Client: The site on this bacterial cupin mixes exposed strand backbone and hydrophobic side chains with charges of both signs. How does an antibody Fv grip such a surface without putting a charge in the wrong place?

The target is: MIVAHQRDVLGTRMSSADAENVLKKVLISPNEGWGGYVMRSFEIGPYGHTPKHQHAWPHINYILGGKGILHLDGKDYPVEAGSFAYVPGDQIHQFQNISSEPFAFICIVPEEGDK

The starting Fv is: VH: QVQLVQSGAEVKKPGSSVKVSCKASGGSVRLSLISWVRQAPGQGLEWMGWIVSILDKTNYAQKFQGRVIITADESSNTAYMELNSLKSEDTAVYYCAKTEVEEVNGTVVEDSLDFDIWGQGTMVTVSS VL: DIVLTQTPLSLPVSLGDQASISCRSSQSLSSWESGPSLHWYLQKPGQSPKLLIYKVSNRASGVPDRFSGSGSGTDFTLKISRVEAEDLGVYFCSQADSHHRVTFGAGTKLELK

Here is the predicted structure of the unmutated complex.
Amino acid sequence: MIVAHQRDVLGTRMSSADAENVLKKVLISPNEGWGGYVMRSFEIGPYGHTPKHQHAWPHINYILGGKGILHLDGKDYPVEAGSFAYVPGDQIHQFQNISSEPFAFICIVPEEGDK
Amino acid sequence: QVQLVQSGAEVKKPGSSVKVSCKASGGSVRLSLISWVRQAPGQGLEWMGWIVSILDKTNYAQKFQGRVIITADESSNTAYMELNSLKSEDTAVYYCAKTEVEEVNGTVVEDSLDFDIWGQGTMVTVSS
Amino acid sequence: DIVLTQTPLSLPVSLGDQASISCRSSQSLSSWESGPSLHWYLQKPGQSPKLLIYKVSNRASGVPDRFSGSGSGTDFTLKISRVEAEDLGVYFCSQADSHHRVTFGAGTKLELK
């Protein structure tokens, strides 16, 4: 079992050419005792974005702070703290920060989605 | 310029503990990820764990979980690795190695775990 | 844990030969979120390991251009275009996963015939 704060978690800078200003933290995974799934935290800096992409596994998102756009299956959805989403497998999606403030969200994936 | 200097060789009995030091010069332990890697005679490299001092965060290989304790003392610029309940198969050279961490928007990051600076190694012999 | 399998375990050469060392991972190291954290080290007799290649193909500072790395997915290769005496020793690949955990291959000994 684990109780911790995300500020104490070592992060990784995303290095994809299609991403800008994105930091990732793995918070809870099978290593912490939760089988089959991984909870990640993402923070997108000012005007940054994740890749516009798709993958076979689905994910669940919950917005922690800031304001952004979730592009999902050809539509743009404004999102803010308290917004949540279910992104099905094989759907084109992208998160964008539309502000000068940090945009942060939780991303929960099946274990195969965190590699 | 940056160097890691480790404590000297040790001979230990089974069931005892060893604590190896790794002193940094020309750089800061605080802004480093310090990893411990061992190599049994004639064998390959085995990662044991690391510490990120600025976060006071450790990560241990599952094989060593519960037996290894990695710490850092920023005032002496020194990292330590303690291995408890020693067995004969723990006979090895123990290395410390480092890479830099970076602070990005209040988050401490490390992107690759490529170790560019290594200590000279510390031989620990466990024999009855 | 990700297992790295190096082949060959021993590679006898003559000076001036081209050498090729393989590192195969038990699962893909390609990531949508980051590139492969696959690295190569040389350990000369009686010495600590030294970083040669980081993130598949980037030469560390001071490493001659006769060393090159390549690969993707599960298959990675270190090549030496013209072996010199100072290149003799044991080569290790390593990887880091998304949890910042590290594993090493078993090593490949580059030695004179």

Consultant: It has to match backbone hydrogen bonds, nonpolar packing and charge all at once. Every structure and binding effect here comes from computation, not measurement. H: and L: mark the binder's heavy and light chains, target residues have no prefix, and numbering is sequential along each chain. At the start, CDR-H3 runs alongside G11 and R13, CDR-H2 covers L10, and the light chain reaches K24, R40 and H53.

Client: The first trial is L:E33→P. This CDR-L1 glutamate lies against M14 and K24 and forms salt bridges with K24 and R40, with D114 close by.

Consultant: Predicted affinity is about the same, so the starting design remains the parent sequence. Proline keeps only the M14 contact. Losing the salt bridges may be offset by removing a negative charge near D114.

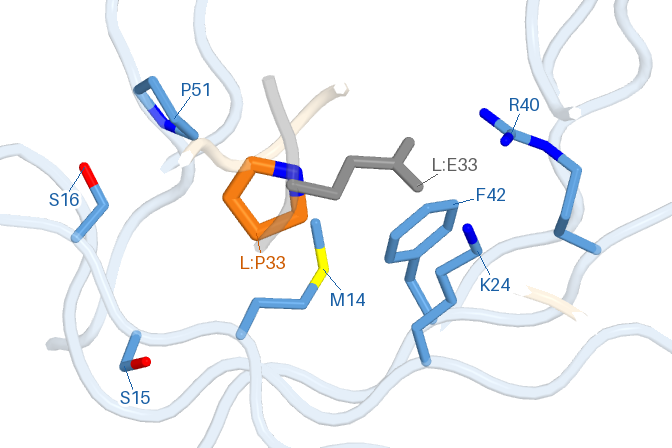
L:E33→P near M14, K24 and R40, with the old side chain gray, the new one orange and target residues blue. Dashes in these pictures mark polar contacts in a single prediction; the discussion ignores those that don't recur across predictions.

Client: What about H:L55→F in CDR-H2, where leucine rests on D8 and L10?

Consultant: Predicted affinity is lower, and the mutation is dropped. Phenylalanine keeps D8 but loses L10, although H:V109 gains contact with R13 and L23. The rigid ring probably fits against L10 less well than an aliphatic chain.

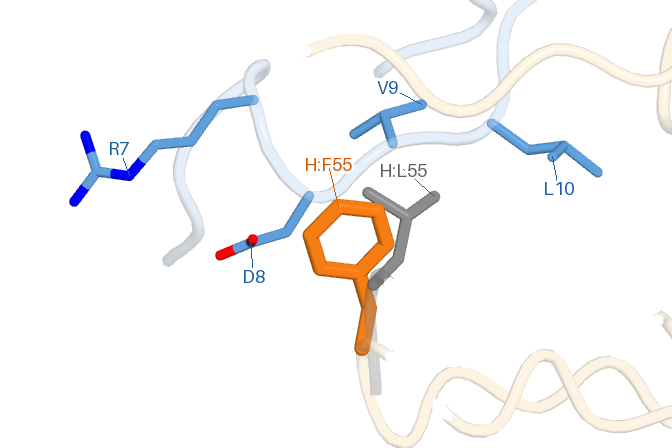
H:L55→F beside D8 and L10.

Client: In CDR-L1, L:S31 hydrogen-bonds to the backbone of K115. How does L:S31→L fare?

Consultant: There is little change in predicted affinity, and serine stays. Leucine cannot make that bond and only grazes K115, which suggests that the bond, at the target's very end, contributes little.

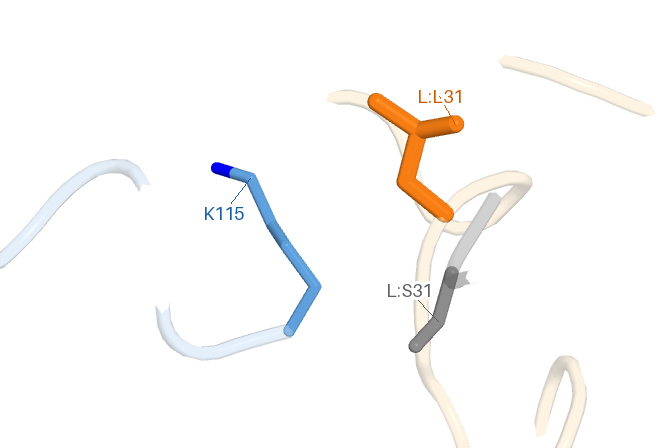
L:S31→L with K115.

Client: H:E110→D shortens a CDR-H3 residue that touches L10 and makes a backbone hydrogen bond with G11.

Consultant: Predicted affinity holds level, so the parent sequence stands. Aspartate preserves both interactions. The bond belongs to the main chain, and the acid's length seems unimportant.

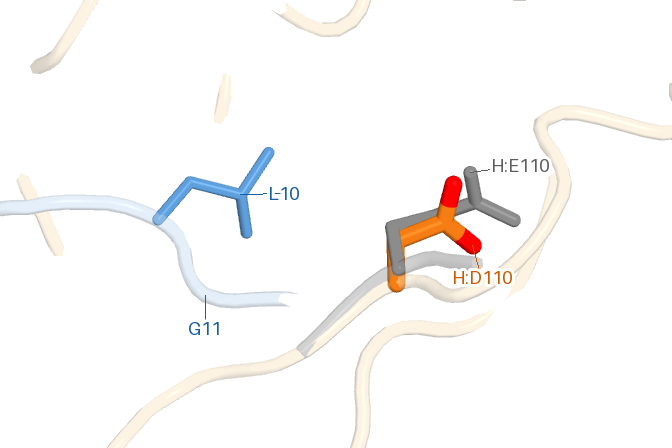
H:E110→D next to L10 and G11.

Client: And L:S30→G, at a CDR-L1 position with no lasting target contact?

Consultant: It leaves predicted affinity essentially unchanged and is not kept. Glycine makes no lasting contact either, though the backbone of L:W32 gains a hydrogen bond to S16. A looser loop might permit that bond while costing more to order.

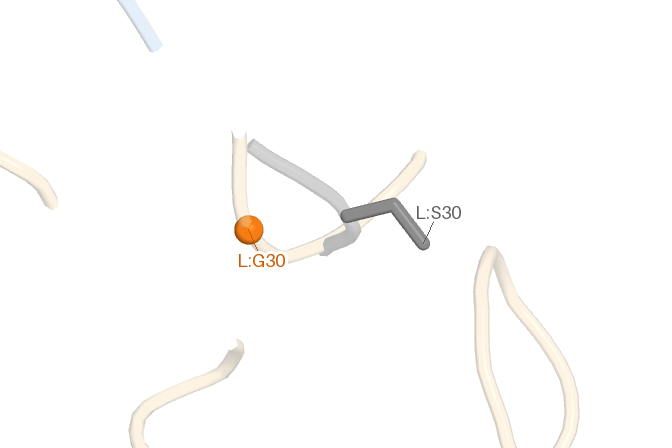
L:S30→G, with no target residue close enough to be drawn.

Client: H:L55→M again replaces the leucine on D8 and L10.

Consultant: The two are similar in predicted affinity, and leucine stays. Methionine holds D8 and L10 and also reaches V9. Unlike phenylalanine, it can bend to fit, so keeping L10 covered appears to matter more than extending the contact.

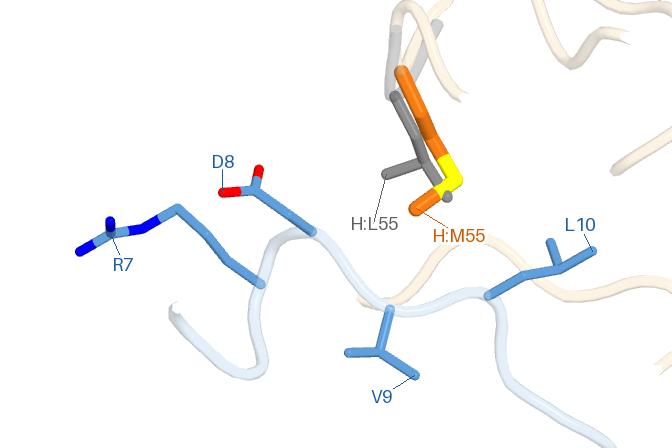
H:L55→M alongside D8, V9 and L10.

Client: What does L:S31→E do in place of the serine bonded to K115's backbone?

Consultant: Predicted affinity hardly moves, and the parent sequence is unchanged. Despite the nearby lysine, glutamate finds no stable partner. As with leucine, the serine's bond looks dispensable.

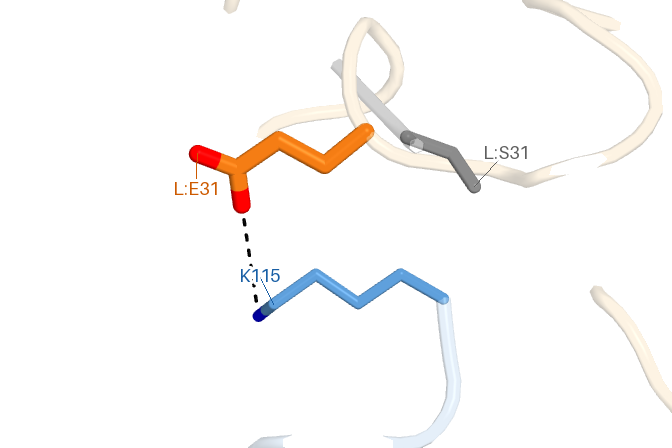
L:S31→E with K115.

Client: H:V109→W enlarges a CDR-H3 valine that sits against G11.

Consultant: Predicted affinity is comparable, so valine stays. Tryptophan spreads over G11, T12 and L23, while H:E110 gains hydrogen bonds to T12 and the R13 backbone. However, H:T107 leaves L23 and K25, and H:D111 loses its bond to the R13 backbone. The gains and losses plausibly cancel.

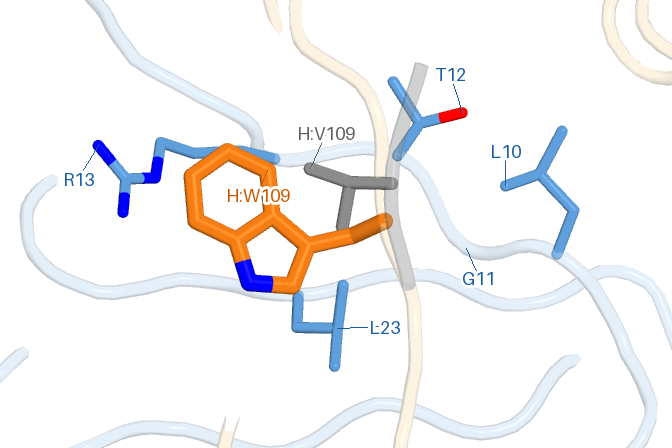
H:V109→W near G11, T12 and L23.

Client: Also in CDR-H3, H:T107 lies against L23 and K25. What comes of H:T107→E?

Consultant: No real shift in predicted affinity, and it is set aside. Glutamate keeps both contacts and forms a salt bridge with K25, while H:V109 reaches L23. But the new charge also sits near E43, where repulsion may cancel the attraction.

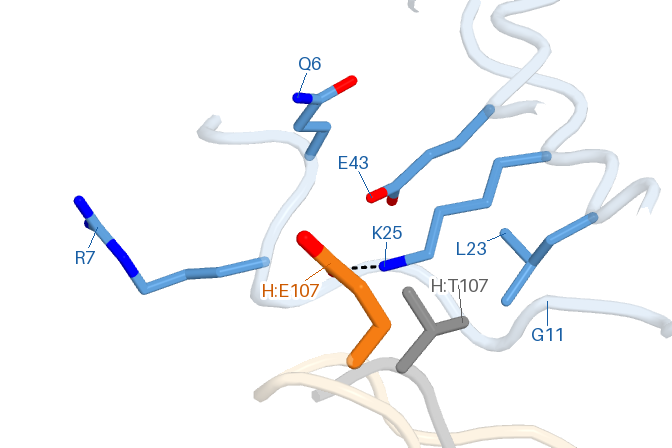
H:T107→E among L23, K25 and E43.

Client: H:V109→I is a smaller enlargement of the valine on G11.

Consultant: Predicted affinity stays about where it is, and the parent sequence is retained. Isoleucine touches G11, R13 and L23, but H:D111 stops packing against R13. As with tryptophan, extra bulk seems to redistribute contacts along the loop.

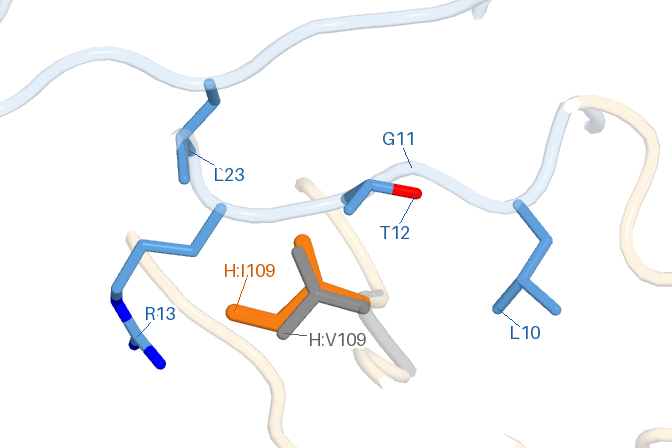
H:V109→I near G11, R13 and L23.

Client: Its neighbor H:V108 hydrogen-bonds to G11, backbone to backbone. How about H:V108→Q?

Consultant: This is neutral for predicted affinity and is not adopted. Glutamine keeps the same bond and adds nothing, as one might expect where the main chain does the work.

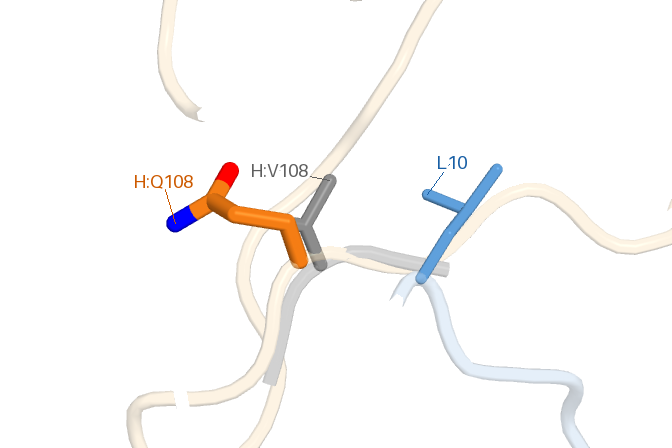
H:V108→Q beside L10.

Client: H:E110→I replaces the glutamate that touches L10 and pairs with the G11 backbone.

Consultant: Predicted affinity is higher, and this becomes the parent sequence. Isoleucine makes backbone hydrogen bonds with both G11 and R13, though without steady L10 packing in this model. H:V109 gains L23, and L:S98 bonds to the K115 backbone. Meanwhile H:T107 loses L23, L:E33 loses M14, and H:D111 gives up its R13 backbone bond.

A beta-branched residue favors an extended chain, so isoleucine may steady the pairing with the target strand, without the cost of desolvating an acid. The added R13 bond is probably not the whole reason, since it also appears with H:V109→W for no predicted gain.

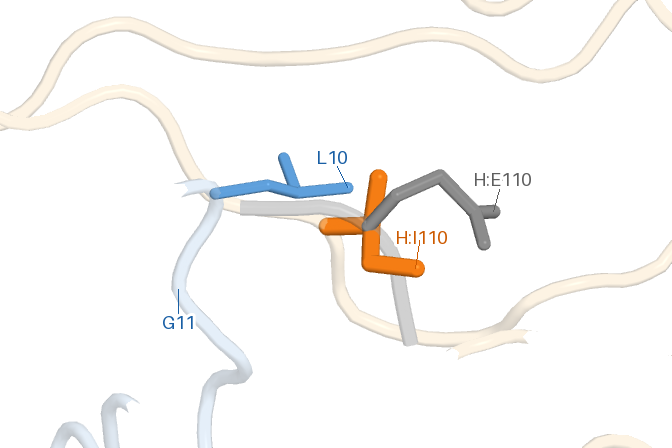
H:E110→I next to L10 and G11.

Client: H:I110→R then changes that isoleucine, with its backbone bonds to G11 and R13.

Consultant: Predicted affinity is much lower, so isoleucine stays. Arginine keeps only the G11 bond. L:W32 loses A19 and V22, and L:S98 loses the K115 backbone, although L:W32 gains a hydrogen bond to H53 and H:V104 touches L23. Both acids also lack the R13 bond, so its loss is an incomplete explanation. A long, positive side chain may be unwelcome near R13, with the disturbance spreading to the light chain.

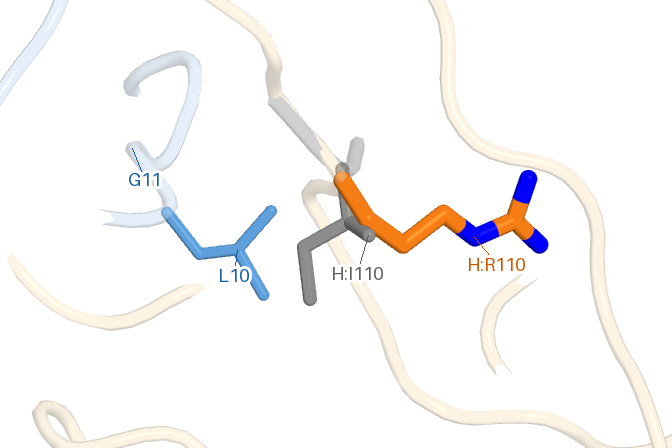
H:I110→R next to L10 and G11.

Client: What about H:T107→N? In the current parent sequence, the threonine touches just K25.

Consultant: This gives higher predicted affinity and is carried forward along with H:I110. Asparagine lies against L23 and K25 and hydrogen-bonds to both K25 and E43. In addition, H:N105 bonds to E43, H:V104 touches L23, and L:H99 touches N31. A neutral amide can accept a bond from lysine and donate one to glutamate, which likely suits this pair better than the acid tried earlier.

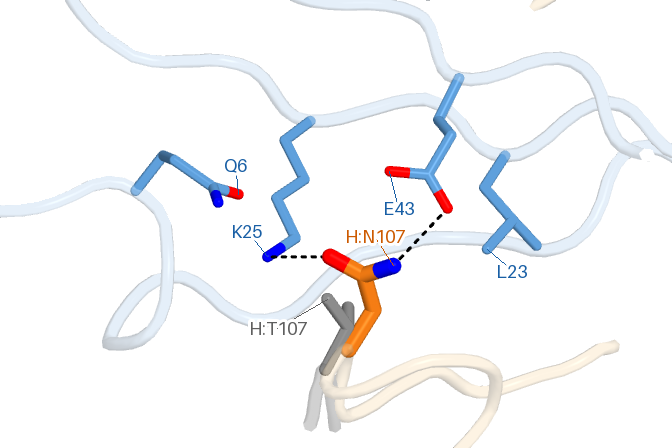
H:T107→N among L23, K25 and E43.

Client: L:W32→F shrinks a CDR-L1 tryptophan that now nestles among M14, A19, V22, F42, T50, P51 and H53.

Consultant: Predicted affinity is much the same, and tryptophan is retained. Phenylalanine touches only P51 and H53. The contacts do not explain why giving up so much packing costs so little.

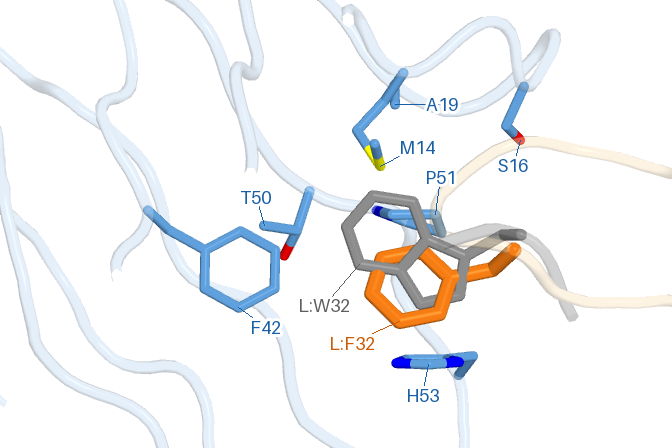
L:W32→F near M14, F42, P51 and H53.

Client: In CDR-L3, L:H99 packs against S29 and N31 and hydrogen-bonds to both. What happens with L:H99→N?

Consultant: Predicted affinity shows no clear change, so histidine stays. Asparagine merely brushes V26, S29 and N31, while L:W32 loses A19 and L:E33 loses its salt bridge with K24. The histidine's bonds may be worth little more than bonds to water.

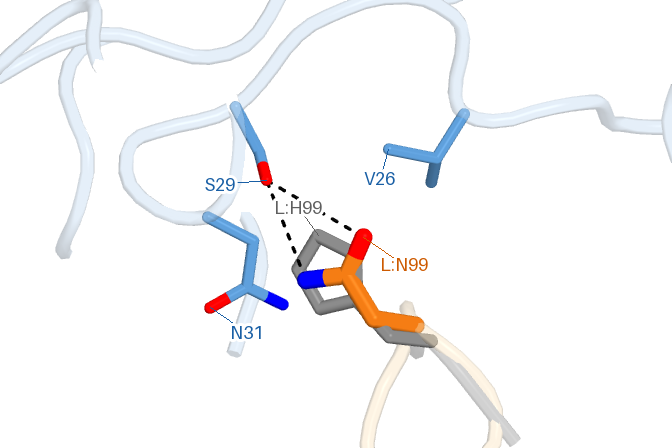
L:H99→N near V26, S29 and N31.

Client: Which design comes out best overall?

Consultant: The one carrying H:E110→I + H:T107→N. Its predicted affinity is much higher than that of the starting design, and its interface is modelled with confidence, though real binding is unknown.

Its sequence is: VH: QVQLVQSGAEVKKPGSSVKVSCKASGGSVRLSLISWVRQAPGQGLEWMGWIVSILDKTNYAQKFQGRVIITADESSNTAYMELNSLKSEDTAVYYCAKTEVEEVNGNVVIDSLDFDIWGQGTMVTVSS VL: DIVLTQTPLSLPVSLGDQASISCRSSQSLSSWESGPSLHWYLQKPGQSPKLLIYKVSNRASGVPDRFSGSGSGTDFTLKISRVEAEDLGVYFCSQADSHHRVTFGAGTKLELK

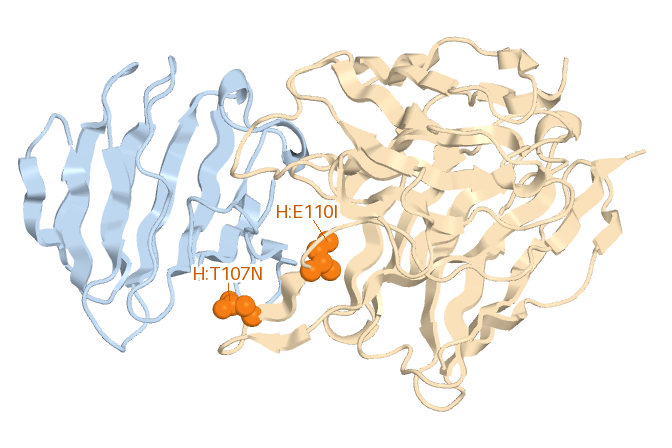
The whole final complex, with the target pale blue, the binder pale orange and the side chains that differ from the start as orange spheres.

Client: So what does this target want from a binder?

Consultant: The predictions favor a CDR-H3 that pairs with the backbone of G11 and R13 through H:V108 and H:I110. Position H:110 does best with the beta-branched hydrophobe tried there, and H:107 with a neutral amide bridging K25 and E43. H:55 suits an aliphatic side chain, leucine or methionine, that keeps L10 covered.

Around these, H:W50 and H:V52 also cover L10, H:V104 and H:V109 meet L23, H:E102 and H:D111 form salt bridges with R13, L:S98 bonds to D114, and L:H100 bonds to T12. Apart from H:V109, those positions go unmutated, so their preferences are unknown. L:W32, L:E33 and L:H99 make visible contacts, yet each tolerates the replacement tried.

The predictions argue against arginine at H:110 and phenylalanine at H:55. They offer no reward for more bulk at H:109, or for an acid at H:107, where the attraction of K25 comes with the like charge of E43.